Side-chain changes in a minibinder against bacterial hemerythrin

The binding site on hemerythrin mixes two kinds of chemistry. Valine, proline and leucine side chains form a nonpolar patch, while hydroxyl groups and charged residues lie close by. A binder must cover the first kind of surface while accommodating the second, since polar groups are costly to take out of water without a partner. The structures and binding effects described here are computed estimates, and only experiments could confirm them.

Target sequence: MKPTEELKHEHTVISHVLRSIGIEARRIEDTGSVRTQVIEMILDFSTNFTDRCHHVKEEDHLFPVLEGKGVSRESGPVAELLAEHEEGRARLKAVGDLLSAAGRGDNSAVLSIARNLRGYEELMEKHIAREDTVVFPLADSLLAEDDQAGLEKAFARVEEIETGEGVHERYHQLAHAISERSGTE

Starting binder, 92 residues: GKFTKEDEEFLEQLEEYIDQLESGEANNIPDFGKVFELLVKVIPKYGSNKELMEFVNKFAELLDENKIEEIKELLLKQNKKAYKRLQKKRNQ

The binder meets the target with its second and third helices. The target's side of the interface centers on a helical stretch that includes Arg130, Thr133, Val134, Pro137, Leu138 and Ser141, with the loop residues Gly70 and Val71 nearby. Each step makes one mutation in the reference, meaning the best design so far, and is compared with it.

Step 1. Phe36→Tyr, in the binder's second helix, ranks better than the starting design. Phenylalanine packs against the target's Val134 and Pro137. Tyrosine keeps both contacts and adds a hydrogen bond to the backbone of Val134. The gain probably comes from the hydroxyl, which finds a partner without sacrificing the ring's packing. The Tyr36 design becomes the reference.

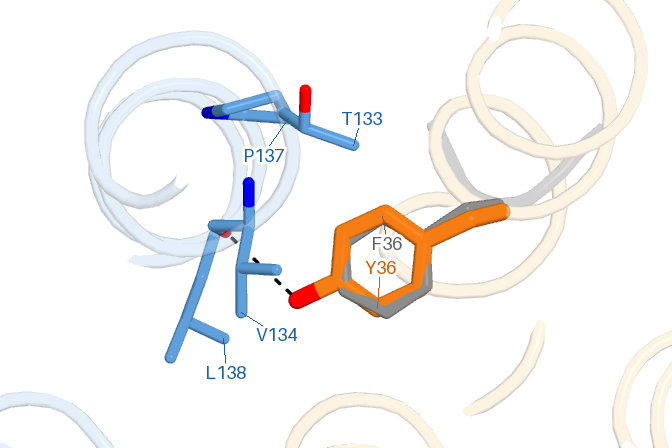
Phe36→Tyr beside the target's Val134 and Pro137, with the old side chain in gray, the new one in orange and target residues in blue. Dashes in these pictures mark polar contacts in a single prediction; the text follows the consensus of the predictions, so the two can differ.

Step 2. Asp64→Thr, in the third helix, is predicted to be tolerated, with essentially no change in rank. Aspartate forms a salt bridge with the target's Arg130 but also sits near the like-charged Glu80. Threonine hydrogen-bonds to Arg130 instead. Giving up an attraction and a repulsion together may roughly balance out. The reference keeps Asp64.

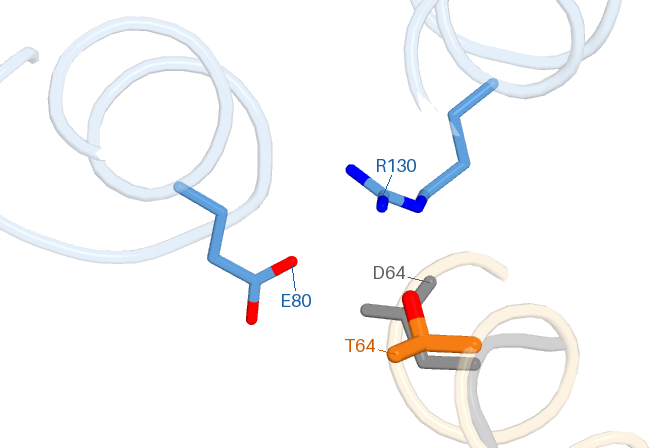
Asp64→Thr with the target's Glu80 and Arg130.

Step 3. Val40→Thr, in the second helix, ranks far worse. Valine rests against the target's Leu138 and Ser141 and has a backbone hydrogen bond to Ser141. The variant cannot be placed reliably on the target, so its contacts are unknown. Threonine has nearly the shape of valine, which suggests that the trouble is a hydroxyl where a methyl group is needed.

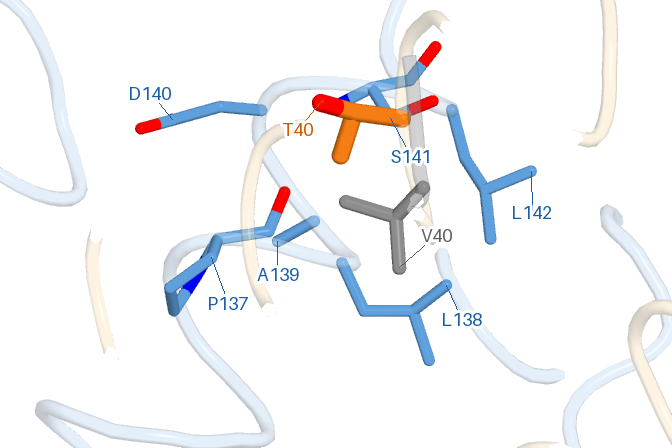
Val40→Thr near the target's Leu138 and Ser141, with the variant laid onto the earlier design's pose.

Step 4. Val56→Leu, in the third helix, is predicted to be severely damaging. Valine packs against the target's Leu138, whereas the leucine variant yields no dependable binding arrangement. Both side chains are nonpolar, so the likely issue is fit: leucine is longer and branches farther from the backbone. Val56 stays.

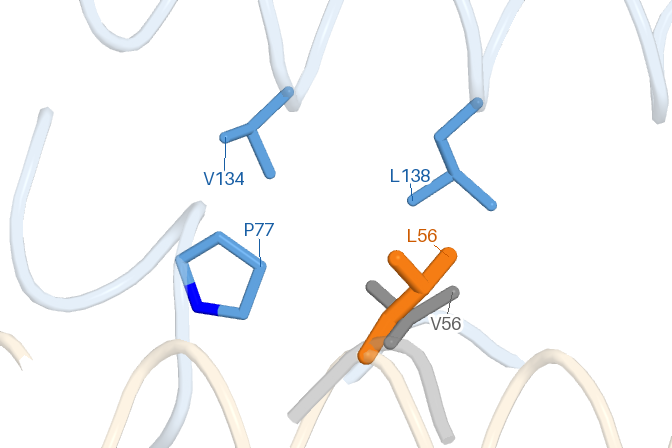
Val56→Leu with the target's Pro77, Val134 and Leu138.

Step 5. With Met53→Phe, in the third helix, the design ranks worse. Methionine touches both Val71 in the target's loop and Leu138 in its helix. Phenylalanine lies against Gly70 and Val71 and no longer reaches Leu138. A flexible chain seems better able than a rigid ring to span the two surfaces, and the reference retains it.

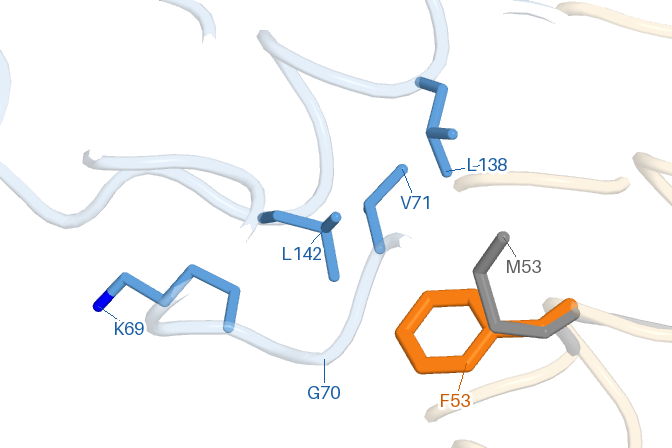
Met53→Phe among the target's Gly70, Val71 and Leu138.

Step 6. Phe59→Val, also in the third helix, ranks far below the reference. The phenyl ring covers the target's Thr133 and Val134, while valine only grazes Val134. The backbone hydrogen bond from the binder's Val40 to the target's Ser141 disappears too. Valine is probably too short to fill this space, and the binder may settle differently as a result.

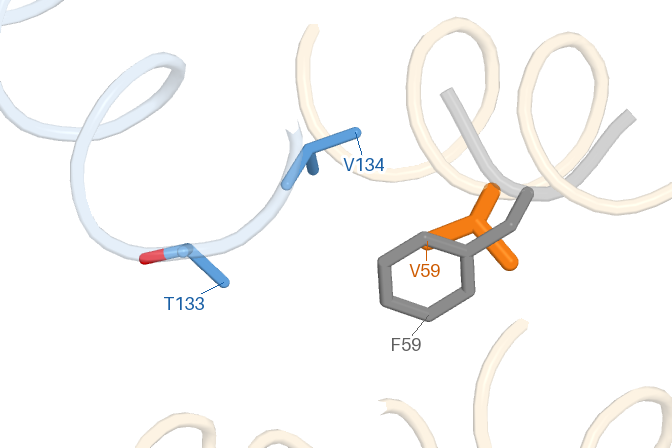
Phe59→Val opposite the target's Thr133 and Val134.

Step 7. Tyr36→Ile is predicted to be highly damaging. Tyrosine supplies a hydrogen bond to the target's Val134 backbone and packing against Val134 and Pro137; with isoleucine, the modelled complex is too uncertain to interpret. The starting phenylalanine also lacks a hydroxyl yet packs on both residues, so loss of the broad, flat ring is the more plausible cause.

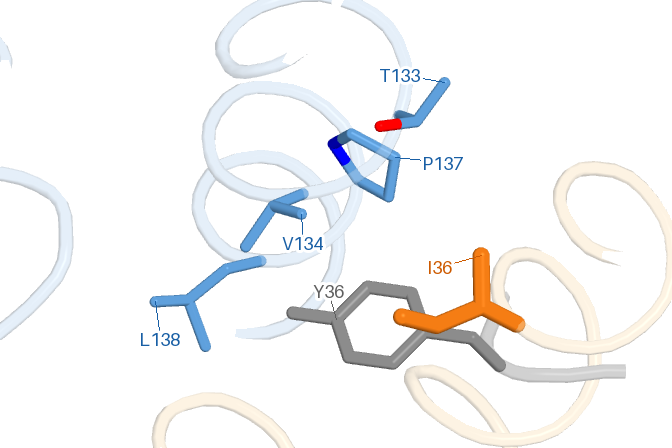
Tyr36→Ile with the target's Val134, Pro137 and Leu138.

Step 8. Leu52→Met, in the third helix, ranks worse. Either side chain packs against the target's Leu138, but the variant lacks the backbone hydrogen bond between the binder's Val40 and the target's Ser141. The local contact does not explain the decline. Leucine's branched shape may help hold the neighboring helix in position, and it is kept.

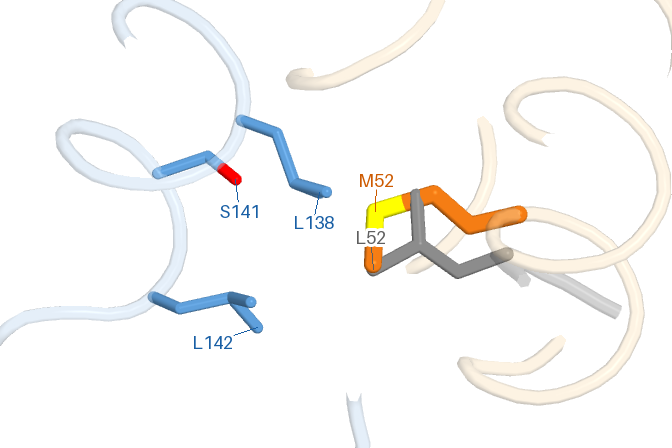
Leu52→Met near the target's Leu138, Ser141 and Leu142.

Step 9. For Asp64→Ile, the prediction is heavy damage. The salt bridge with the target's Arg130 gives way to simple packing against that residue, and the binder's Val40 loses its hydrogen bond to Ser141. Isoleucine, like the tolerated threonine, removes the charge near the target's Glu80, but it offers arginine no polar partner. Position 64 therefore appears to need an oxygen that can accept a hydrogen bond.

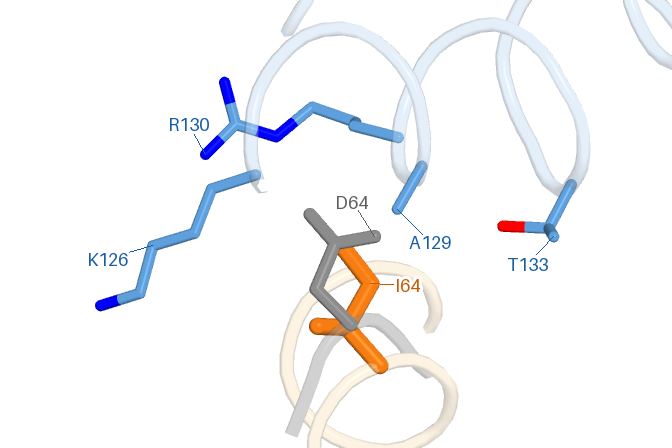
Asp64→Ile near the target's Lys126 and Arg130, with the old binder laid onto the new pose.

Step 10. Ala60→Leu, in the third helix, ranks much worse. Alanine sits against the target's Val134, whereas leucine contacts Pro77 and Arg130 instead. The binder's Phe59 and Leu63 both lose their packing on the target's Thr133. A bulky hydrocarbon here may push this part of the helix out of place while doing nothing to offset the arginine's charge.

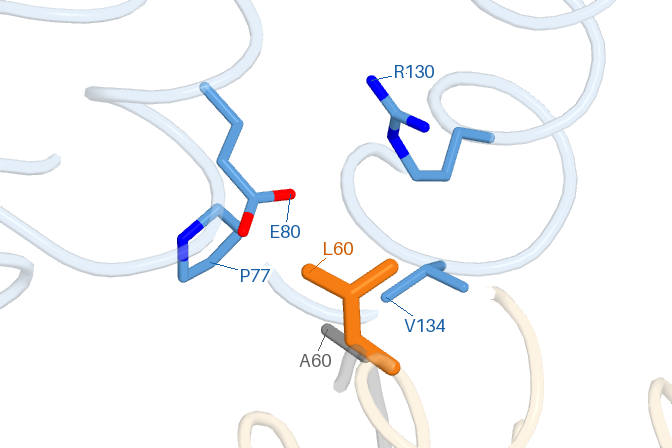
Ala60→Leu with the target's Pro77, Arg130 and Val134.

Step 11. Leu52→Trp is predicted to be strongly damaging. Tryptophan retains leucine's contact with the target's Leu138 and extends to Leu142, but the binder's Met53 is parted from Leu138. The large indole seems to gain its extra surface by crowding a neighbor. Together with the methionine result, this points to leucine's size and shape as the better match.

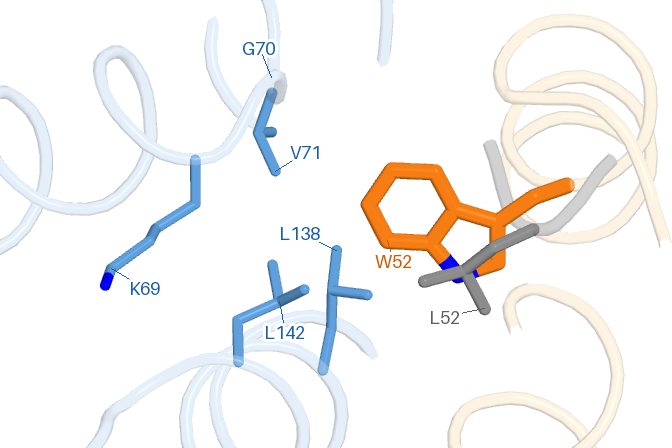
Leu52→Trp among the target's Val71, Leu138 and Leu142.

Step 12. Glu37→Leu, in the second helix, ranks below the reference. Both residues pack against the target's Pro137, so the more hydrophobic side chain gains no new partner. Meanwhile the backbone hydrogen bond from the binder's Val40 to the target's Ser141 is lost. The contacts leave it unclear why, and Glu37 is retained.

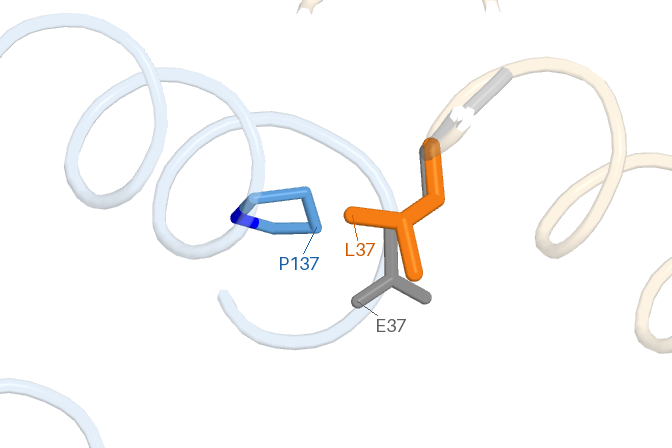
Glu37→Leu beside the target's Pro137.

Step 13. Phe59→His ranks far worse. Where phenylalanine packs against the target's Thr133 and Val134, histidine makes only marginal contact with Val134, and the binder's Leu63 also comes away from Thr133. A smaller, polar ring evidently does not substitute. Considered alongside valine, it suggests that this position needs both reach and a broad nonpolar face.

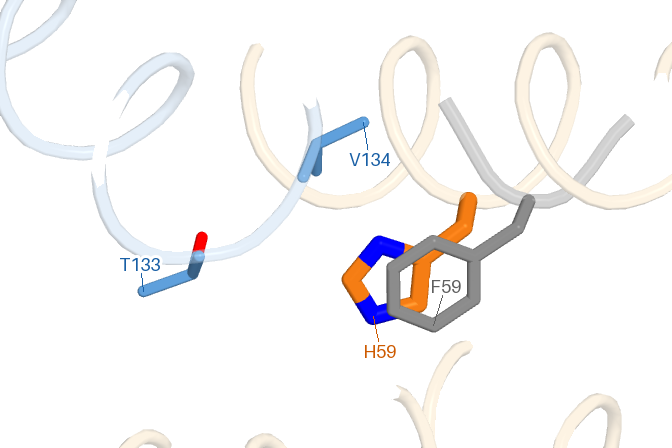
Phe59→His facing the target's Thr133 and Val134.

Step 14. Ala60→Ile is predicted to be very damaging. Isoleucine keeps alanine's contact with the target's Val134 and adds Pro77, and the binder's Leu52 now reaches Leu142. However, the binder's Tyr36 loses Pro137, while its Phe59 and Leu63 lose Thr133. As with leucine, added nonpolar bulk seems to shift the binder at the expense of established packing.

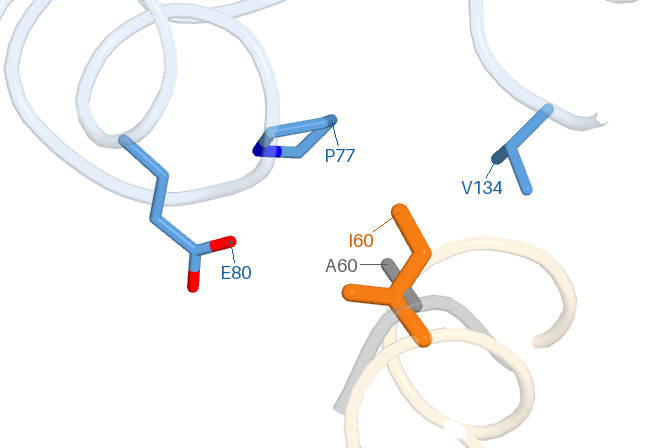
Ala60→Ile with the target's Pro77, Glu80 and Val134.

Step 15. With Tyr36→Asn, the design ranks much worse. Asparagine hydrogen-bonds to the target's backbone at Thr133 rather than Val134 and gives up the packing on Val134 and Pro137. Elsewhere, the binder's Glu37 gains a salt bridge with the target's Lys8 and its Asp64 packs against Arg130, but the Val40 hydrogen bond to Ser141 and the Leu63 contact with Thr133 vanish. The new interactions apparently cannot compensate for the missing ring.

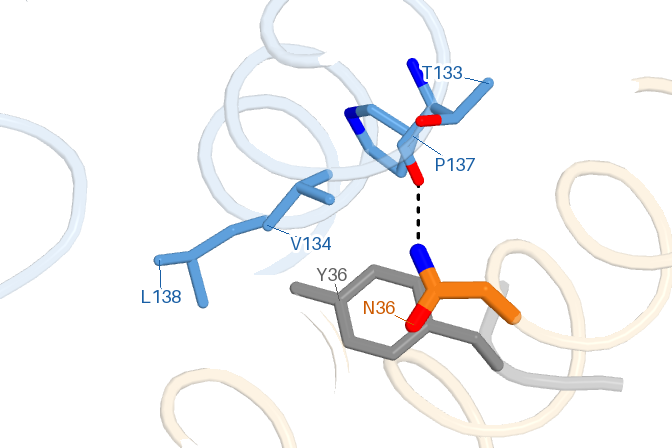
Tyr36→Asn near the target's Thr133, Val134 and Pro137.

Step 16. Asn49→Glu, in the third helix, is predicted to be damaging. Both side chains only brush the target's Lys69 and Gly70, and glutamate forms no salt bridge with the lysine. These faint contacts do not account for the result, so Asn49 stays without a clear structural explanation.

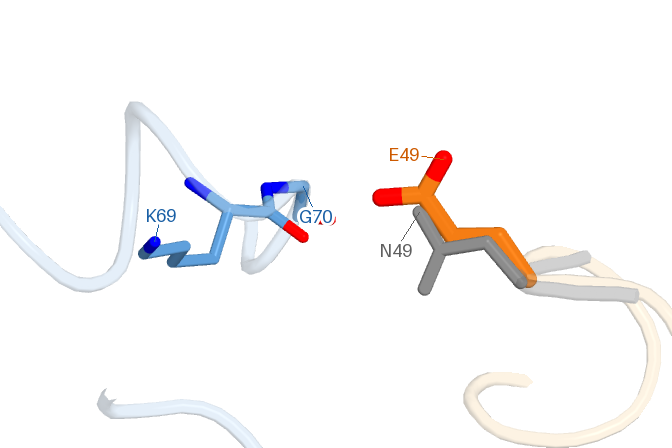
Asn49→Glu beside the target's Lys69 and Gly70.

Step 17. Ala60→Asp is predicted to be advantageous. Aspartate preserves alanine's packing on the target's Val134, adds Pro77 and forms a salt bridge with Arg130. The binder's Asp64 also gains a salt bridge with the target's Lys126 and is no longer close to Glu80. Leucine and isoleucine reach Pro77 too, so the benefit more likely comes from a compact side chain that complements the arginine's charge. The design with Tyr36 and Asp60 becomes the reference.

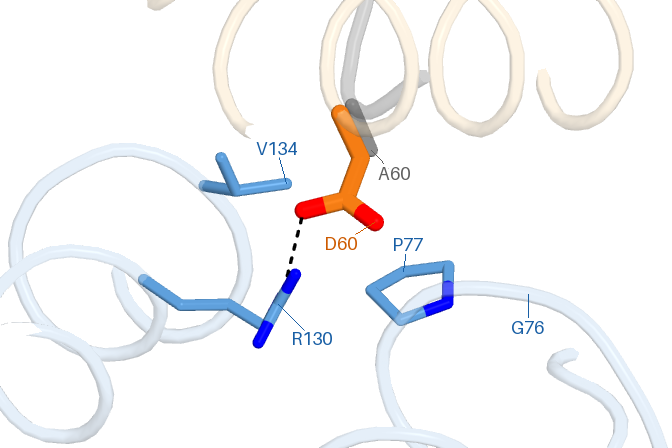
Ala60→Asp with the target's Pro77, Arg130 and Val134.

Step 18. Tyr36→Asn, now made in the Asp60 design, ranks far worse. Asparagine again bonds to the backbone of the target's Thr133, replacing tyrosine's hydrogen bond to Val134 and its packing on Val134 and Pro137. The added salt bridges do not appear to make the ring dispensable, and Tyr36 is kept.

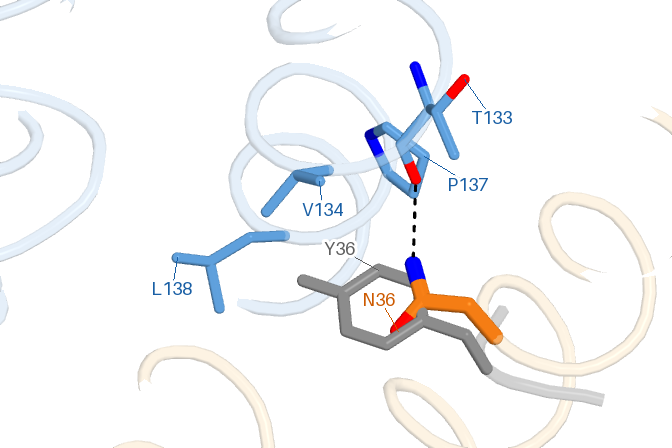
Tyr36→Asn in the Asp60 design, with the target's Thr133, Val134 and Pro137.

The best design overall is that of step 17, carrying Phe36→Tyr + Ala60→Asp. It ranks far better than the start, and its interface is predicted with confidence.

Final binder: GKFTKEDEEFLEQLEEYIDQLESGEANNIPDFGKVYELLVKVIPKYGSNKELMEFVNKFDELLDENKIEEIKELLLKQNKKAYKRLQKKRNQ

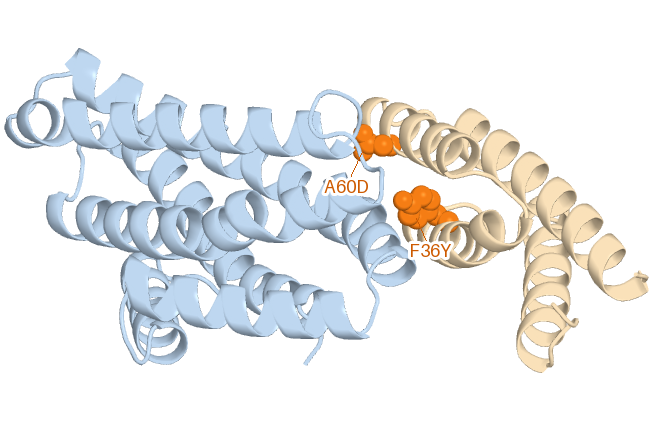
The whole final complex, with the target in pale blue, the binder in pale orange and the side chains that differ from the start as orange spheres.

For this target, the predictions favor a closely fitted nonpolar core with polar partners at its edge. Two aromatic residues on the binder cover the target's Val134: tyrosine at 36, which also packs on Pro137 and hydrogen-bonds to the backbone, and phenylalanine at 59, which also packs on Thr133. The binder's Val40, Leu52, Met53 and Val56 surround the target's Leu138, and every replacement tried among them ranks worse. Val40 also makes the backbone hydrogen bond to Ser141 that several poorer variants lose.

Toward the target's Arg130 and Lys126, the predictions favor aspartate at binder positions 60 and 64, with threonine tolerated at 64 when tested alongside Ala60. Glu37 and Asn49 are preferred to the single alternative tried for each, and in the final model Asn49 hydrogen-bonds to the backbone of the target's Gly70. The changes to avoid are smaller replacements for the rings at 36 and 59, a hydroxyl at 40, extra bulk at 52, 53 or 56, and large hydrocarbon side chains at 60 or 64.